Recognition of FliW by a Small Designed Protein

A surface that mixes hydrocarbon, charge and exposed backbone poses a problem for any partner: it must cover the nonpolar groups without stripping polar ones of water and leaving them unpaired. The flagellar assembly factor FliW from Verrucomicrobiota presented such a surface, spread across strands and loops, to a 71-residue minibinder. All structures and effects on binding described here came from computational prediction, and none was measured in a laboratory.

Target sequence: MKVAPDSQAEKQVWIKPMEFELPGGLIGLEDATRFELLINEEEEPFMWIRAVERHELGFVVIEPSAILNDYDVEIADDDAKGLEIQGADDAIVLNIVTLKDDDIESATVNLIGPIVLNRRTLKGKQVIAANYMKFSARHPLLAESAVATNS

Starting binder sequence: QLKYEDRDYDEDGKLGNPENSPRFKREREQLSKEVYALIDSDEFSQEKLEEIYEKYPFVLSFAQGPYRLLN

Co-folded model of the target and the binder:
Amino acid sequence: MKVAPDSQAEKQVWIKPMEFELPGGLIGLEDATRFELLINEEEEPFMWIRAVERHELGFVVIEPSAILNDYDVEIADDDAKGLEIQGADDAIVLNIVTLKDDDIESATVNLIGPIVLNRRTLKGKQVIAANYMKFSARHPLLAESAVATNS
Amino acid sequence: QLKYEDRDYDEDGKLGNPENSPRFKREREQLSKEVYALIDSDEFSQEKLEEIYEKYPFVLSFAQGPYRLLN
Repeated sequence: MKVAPDSQAEKQVWIKPMEFELPGGLIGLEDATRFELLINEEEEPFMWIRAVERHELGFVVIEPSAILNDYDVEIADDDAKGLEIQGADDAIVLNIVTLKDDDIESATVNLIGPIVLNRRTLKGKQVIAANYMKFSARHPLLAESAVATNS
Repeated sequence: QLKYEDRDYDEDGKLGNPENSPRFKREREQLSKEVYALIDSDEFSQEKLEEIYEKYPFVLSFAQGPYRLLN
């Protein structure tokens, strides 16, 4: 099932602060299951997610439509079923951004492992995209194409 | 189409859903255990976190690099 937002994703579903659940946590942080989404208009399109019980555990995230035109990410049918997602309209997709040495020009975004949330239940999972072979977990943030070069 | 639900997997996650591979499960669990041990030690630092991440290249080929600790 394709869950990438289409060009009509101008509707804001996030109001600060908003809590959501990841029952399986994140890769490397499996016990962090409750997060808050923090939006500061001055930092758009970047947002933060932060573990509710451990505020030192946080990540920069971005909605992929803010920087990419061709991110056609698909999730496995079992993930879509478990999240109760029937189509892209049901989903919010967030990708984790990693800054190295606070340098935006070297920043990367994880296009293989998006966080996918059901926009009504606010429950989600960090999935491995069903079509992960098309993407990089360390896609340069400033690159305009989501598709990794095969070589 | 049944992309991942009934597939077998290999040790390196090249067949089937990587999340189901024994190596992925093992490394994900151990990575999380070491990260939480570091956080709970009151001696955590970005450098020590990065050292932990360097031990798990397979599971991290599907994930972002280490997070930055918040002040």

In the starting model, the binder's first helix lay along the target loop from Gly28 to Ala32. Binder Pro18, Phe24 and Phe62 gathered around target Ile128, while the binder's tail reached across to target Phe59 and Trp48. Every edit below was made in the binder, on the best design so far.

The first mutant carried Glu5Lys and Tyr67Phe, and its predicted association with the target was favored over that of the starting design. Position 5, on a strand, had no steady target contact with either charge. In the tail, Phe67 lay against target Leu29 and Phe59 just as the tyrosine had. Removing a hydroxyl may have suited these nonpolar neighbors, although the two edits could not be credited separately. Both were carried forward.

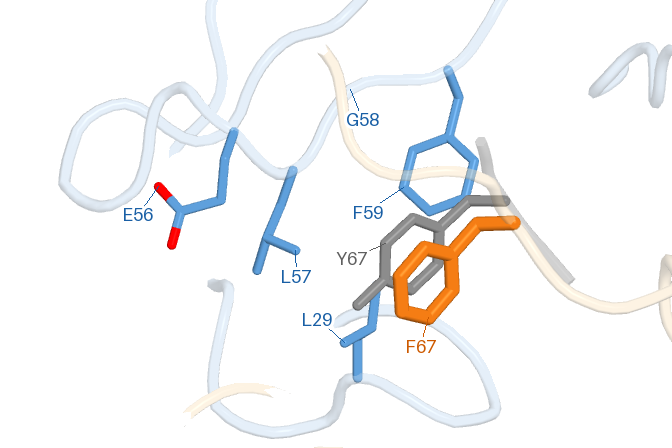
Tyr67Phe near target Leu29, Leu57 and Phe59, with the old side chain gray, the new one orange and target residues blue. The close-ups each come from a single predicted structure, whose polar contacts are dashed; some don't hold up in repeat predictions, and the text doesn't count them.

The affinity of the Ala63Met and Phe67Arg mutant was estimated to be far lower than that of the best design so far. Met63 still touched target Ile27 and reached Gln126, but Arg67 found no steady partner where the ring had covered target Leu29 and Phe59. The binder shifted, and its positions 60 and 63 lost their backbone hydrogen bonds to target Arg138. A charge facing a nonpolar patch was a plausible cause.

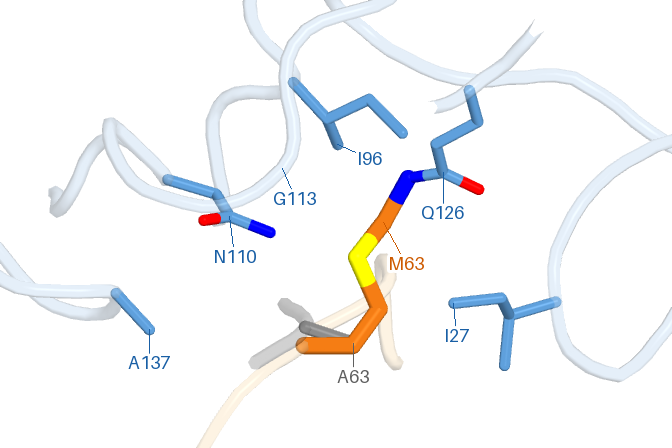
Ala63Met near target Ile27, Asn110 and Gln126.

Against the target, the mutant with Gln64Met and Leu70Glu was predicted to perform far worse than the best design so far. Met64 lay against target Phe59 and Ile96 but could not reproduce the glutamine's hydrogen bonds to target Asn110 and Gln126. Glu70 kept its backbone bond to target Glu56 and its contact with Trp48, yet no longer packed against Glu56 or Gly58. Either the missing amide or an acid placed beside another acid could have been costly.

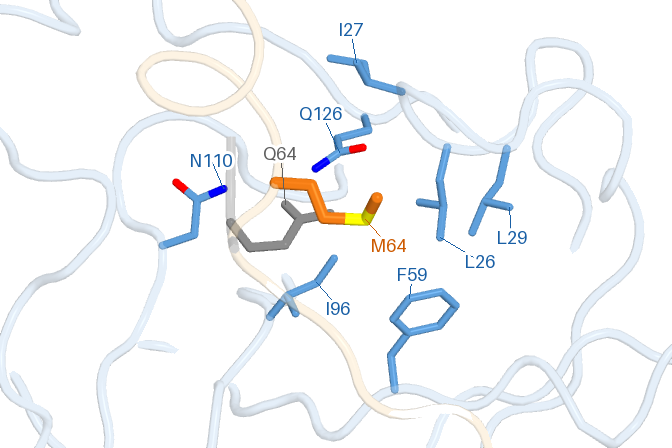
Gln64Met near target Phe59, Ile96, Asn110 and Gln126.

Checked in silico, Gln1Met with Ser32Gln looked like a downgrade. Position 1 had no steady target contact before or after. On the first helix, Gln32 preserved the serine's contacts with target Gly28 and Glu30 and added a hydrogen bond to Asp31, while binder Arg28 lost its bond to the backbone of target Gly24. The longer side chain may have sat less comfortably against the loop, despite its new bond.

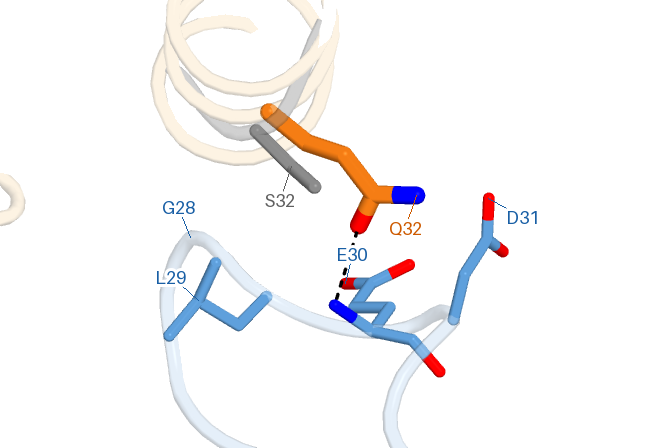
Ser32Gln near target Gly28, Glu30 and Asp31.

For the binder carrying Asn17Gln and Phe62Leu, predicted association was on par with the best design so far. Position 17 only grazed the target in either form. Leu62, in the third helix, still met target Ile112 and Tyr132, though it gave up the ring's contact with Ile128. A sizeable aliphatic group thus seemed adequate here, but neither edit was kept.

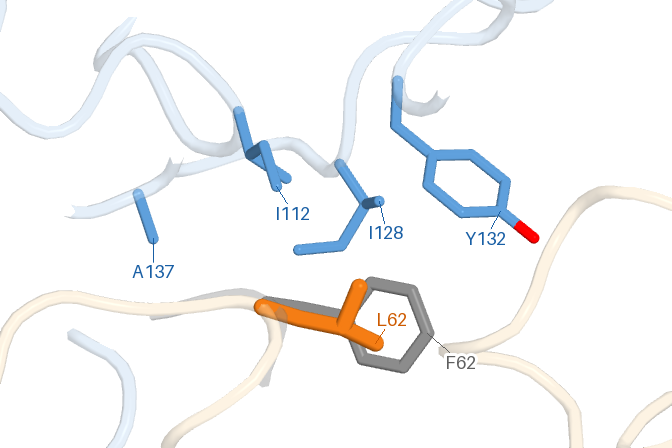
Phe62Leu near target Ile112, Ile128 and Tyr132.

The Leu2Glu and Leu69Tyr mutant had an estimated affinity close to that of the best design so far. Position 2 remained without a steady partner, and Tyr69 rested on target Glu56 as the leucine had. The ring found nothing new to engage, and the edits were set aside.

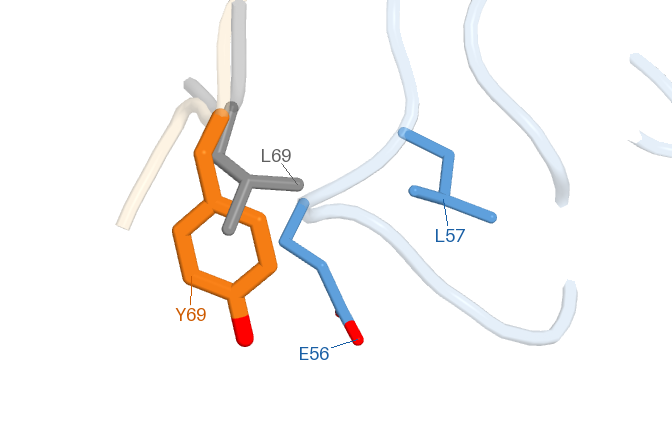
Leu69Tyr near target Glu56 and Leu57.

With Ser61Gln and Ala63Met, the binder was predicted to perform better than the best design so far. Gln61, like the serine, only brushed target Ile112 and Ala137. Met63 kept the alanine's contact with target Ile27 and its backbone bond to Arg138, while binder Tyr36 gained a hydrogen bond to the backbone of target Leu29. Methionine may have fitted more fully against Ile27, though the contacts did not establish this. Its acceptance here pointed to Arg67 as the likelier culprit in the earlier pairing. Both edits were carried forward.

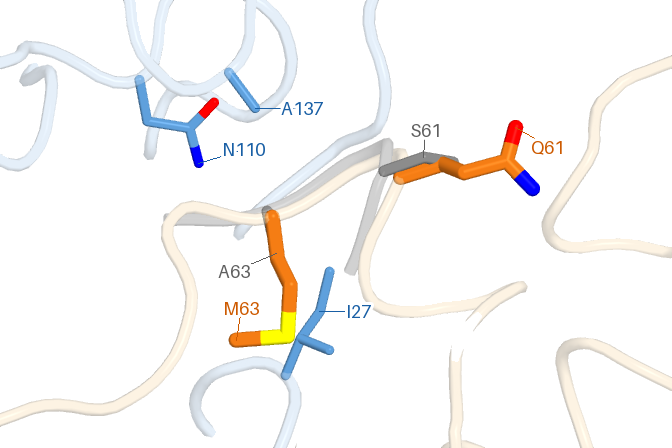
Ala63Met and Ser61Gln near target Ile27, Asn110 and Ala137.

In the computed comparison, Asp8Glu with Met63Ala amounted to a downgrade. Neither acid at loop position 8 engaged the target steadily. Ala63 retained the contacts with target Ile27 and Arg138, but neighboring binder Gln64 stopped packing against target Asn110. This suggested that methionine helped to seat the loop, although the edit at position 8 could not be excluded.

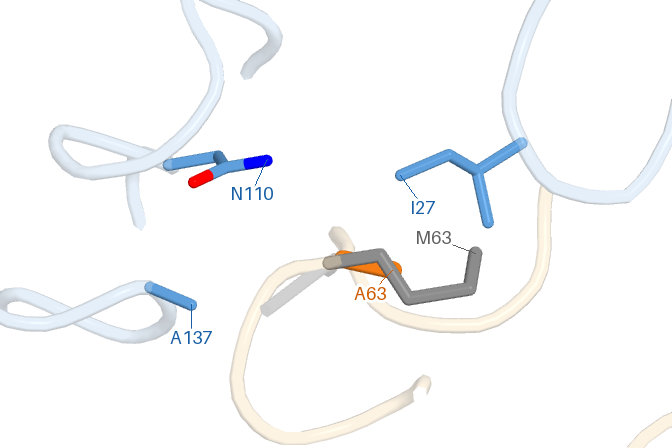
Met63Ala near target Ile27, Asn110 and Ala137.

Predicted association of the Glu29Phe and Ile39Tyr mutant was strongly disfavored relative to the best design so far. Position 29 merely skimmed target Glu30 in both forms. Ile39 had by now only a light touch on the target, whereas Tyr39 pressed against target Arg54, Glu56 and Leu57 and formed a hydrogen bond to Glu56. Binder Gln64 again lost its packing against target Asn110, but the contacts did not account for so large a decline.

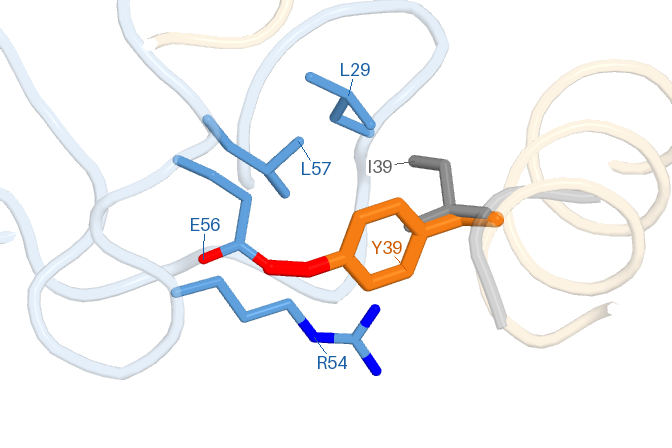
Ile39Tyr near target Arg54, Glu56 and Leu57.

For Lys5Glu combined with Phe44Lys, the affinity estimate was lower than for the best design so far. Position 5 still had no steady partner. Phe44, in a loop, had also had none, but Lys44 formed a salt bridge with target Glu56 at the price of approaching the positive Arg54. Binder Leu69 lost its contact with target Glu56, and Tyr36 its bond to target Leu29. Repulsion and local rearrangement may have outweighed the new ion pair.

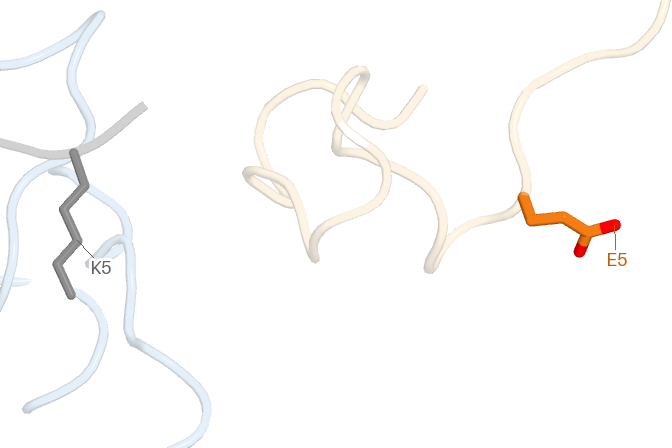
Lys5Glu, with the old binder laid onto the new pose and no target residue close enough to be drawn.

The mutant bearing Phe62Lys and Met63Phe performed far worse in the prediction than the best design so far. Lys62 all but withdrew from the patch formed by target Ile112, Ile128 and Tyr132. Phe63 left target Ile27 and took up contact with Ile112 and Ile128 instead. The binder shifted and lost its backbone bonds to target Arg138. The patch apparently drew in the nearest ring once a charge replaced its usual partner, pulling the segment out of register.

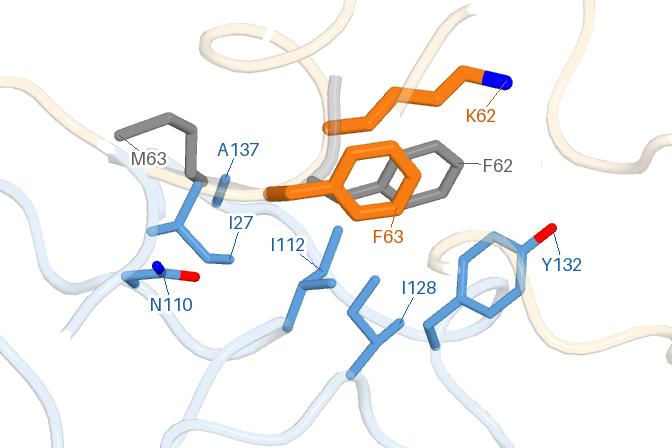
Met63Phe and Phe62Lys near target Ile27, Ile112, Ile128 and Tyr132.

Modelled together, Phe24Ile and Ile39Arg looked like a large downgrade. The shorter Ile24 no longer reached target Ile128. Arg39 replaced a glancing contact with a salt bridge to target Asp31 and a bond to the backbone of Gly28, but it also came close to target Arg54. Binder Arg28 lost its salt bridge with target Glu30. The first helix seemed to have traded established contacts for less useful ones.

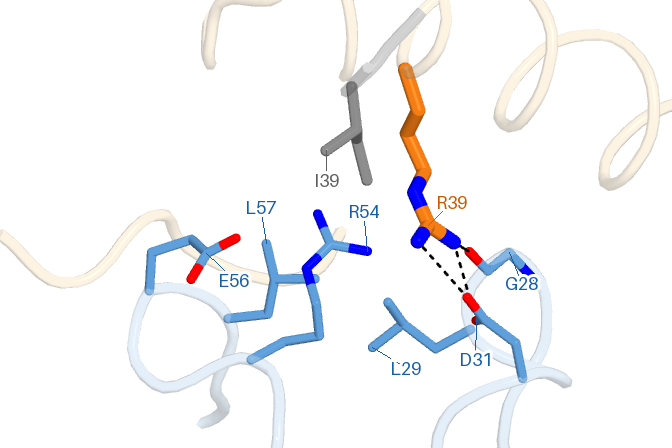
Ile39Arg near target Gly28, Asp31 and Arg54.

For the binder with Tyr36Val and Ile39Asn, association was computed to be heavily disfavored relative to the best design so far. Tyr36 had lain against target Leu29, Asp31 and Arg54 while hydrogen bonding to the backbone of Leu29, Asp31 and Ala32. Valine had neither the reach nor the hydroxyl, and kept only a faint touch. Asn39 remained marginal, as the isoleucine had been. Loss of the tyrosine was the more evident explanation, though every replacement of Ile39 had also accompanied a steep decline.

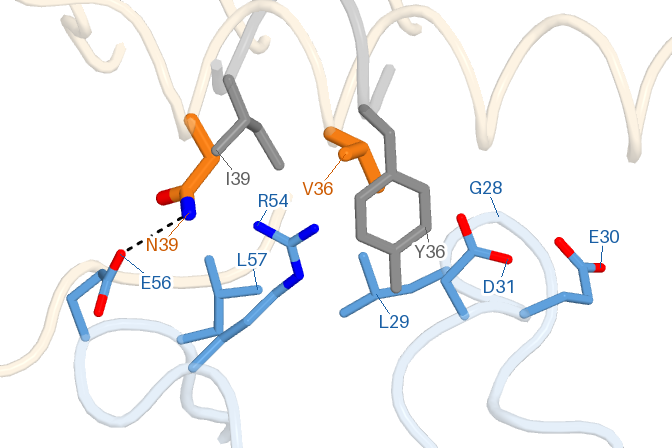
Tyr36Val and Ile39Asn near target Leu29, Asp31 and Arg54.

The Lys5Glu and Met63Ala mutant was estimated to have lower affinity than the best design so far. Position 5 made no steady contact, and Ala63 held on to target Ile27 and Arg138, but binder Gln64 once more lost its packing against target Asn110. The same result with a different companion edit strengthened the case for methionine without isolating it.

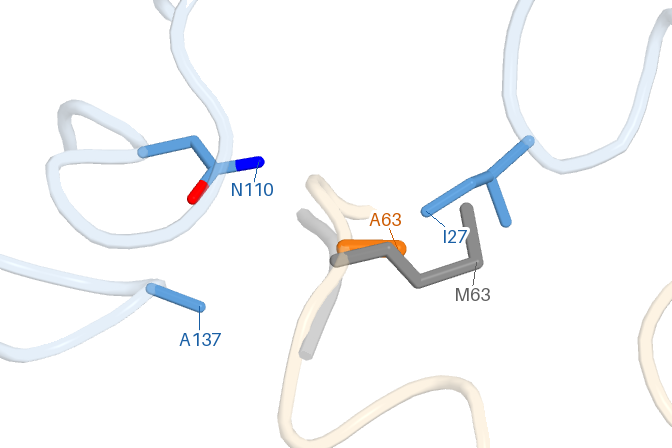
Met63Ala near target Ile27, Asn110 and Ala137.

Carrying Lys5Asp and Pro18Ser, the binder was expected to perform far worse than the best design so far. Asp5, like the lysine, had no steady partner. Pro18 had set its ring against target Ile128 and Tyr132, and serine lost both contacts. Proline offers a nonpolar surface while also restraining a loop, and the loss of either property could have mattered.

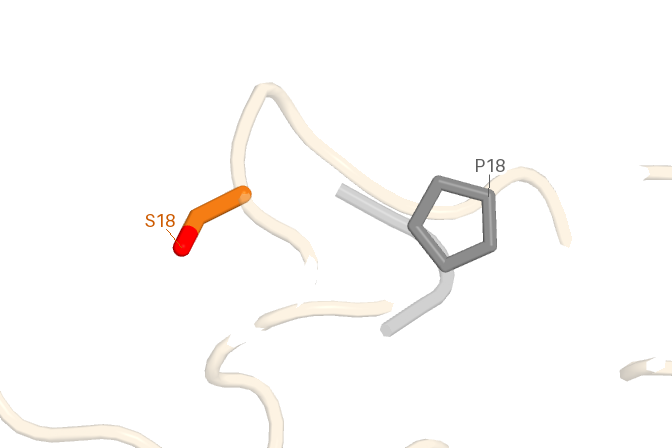
Pro18Ser, with the old binder laid onto the new pose and no target residue close enough to be drawn.

An in silico check of Glu19Ile with Phe62Val indicated a large downgrade. Ile19 kept contact with target Ile128 and escaped the like charge of Asp79, but forfeited the salt bridge to target Lys125. Val62 only skirted the patch that phenylalanine had covered. The binder shifted, and its Phe24 came away from target Ile128. Since leucine had been tolerated at position 62, valine may simply have been too short, with the lost ion pair possibly adding to the cost.

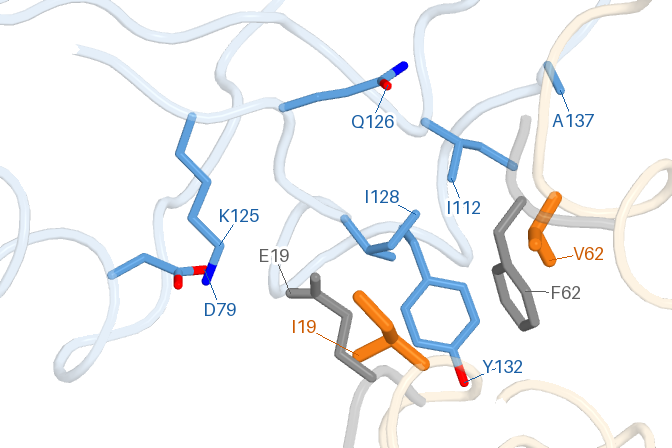
Phe62Val and Glu19Ile near target Ile112, Lys125, Ile128 and Tyr132.

With Leu31Asp and Arg68Leu, predicted association was strongly disfavored relative to the best design so far. Binder Leu31 had rested on target Gly28, and Arg68 had paired with target Asp102. The model could not place this mutant reliably, so its new contacts were unknown. Both a carboxylate facing the glycine and the removal of a salt bridge were plausible liabilities.

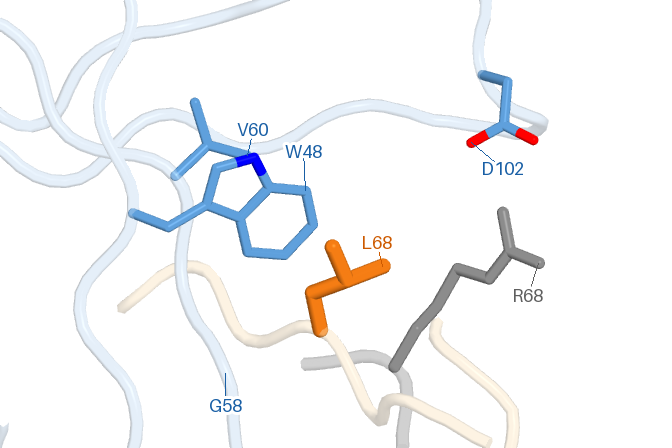
Arg68Leu near target Trp48, Val60 and Asp102.

The estimated affinity of the Lys5Gln and Leu70Asn mutant fell below that of the best design so far. Position 5 again had no steady contact. Asn70 retained the contact with target Trp48 and the backbone bond to Glu56, and added a bond to the backbone of Gly58, but lost the leucine's packing against Glu56 and Gly58. As with glutamate earlier, a polar group seemed a poor substitute for hydrocarbon here.

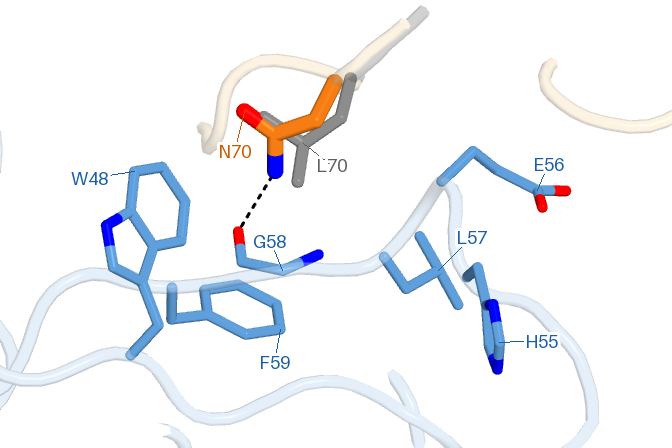
Leu70Asn near target Trp48, Glu56 and Gly58.

The best design overall was the seventh mutant, which combined Glu5Lys, Ser61Gln, Ala63Met and Tyr67Phe. It was predicted to bind far better than the starting design, and its interface was modelled with confidence.

Final binder sequence: QLKYKDRDYDEDGKLGNPENSPRFKREREQLSKEVYALIDSDEFSQEKLEEIYEKYPFVLQFMQGPFRLLN

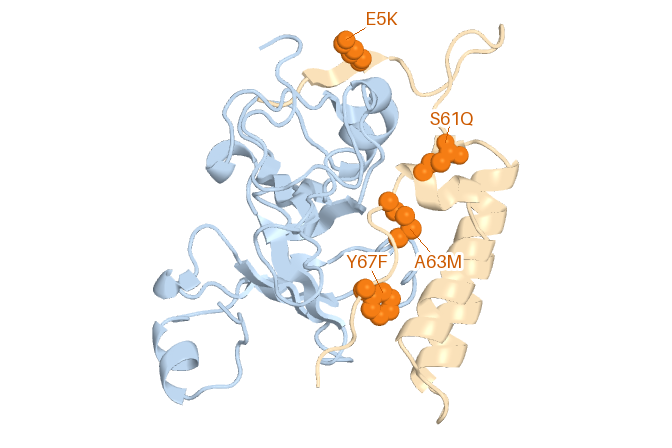
The whole final complex, with the target pale blue, the binder pale orange and side chains that differ from the start as orange spheres.

Although paired edits left individual contributions uncertain, the predictions favored nonpolar side chains with enough reach to cover the target's hydrophobic patches. Binder Pro18, Phe24 and Phe62 served the patch around target Ile128, with leucine tolerated at 62. Met63 was favored against target Ile27, Phe67 against Leu29 and Phe59, Leu31 against Gly28, and Leu70 against Trp48 and Gly58. Lys5 and Gln61 accompanied predicted gains without a clear role at the interface.

Around this packing, the favored design kept well-matched polar groups: binder Ser32 and Tyr36 for the backbone of the target's Leu29 to Ala32 loop, Gln64 for target Asn110 and Gln126, and backbone bonds to target Arg138 and Glu56. Salt bridges joined binder Glu19, Arg28, Asp40 and Arg68 to target Lys125, Glu30, Arg54 and Asp102, respectively. The predictions argued against charged or small polar groups at the nonpolar positions, against valine at 36 or 62, against disturbing Ile39, and against new positive charge near target Arg54. An added hydrogen bond or salt bridge was no assurance of a predicted gain, particularly when established contacts gave way.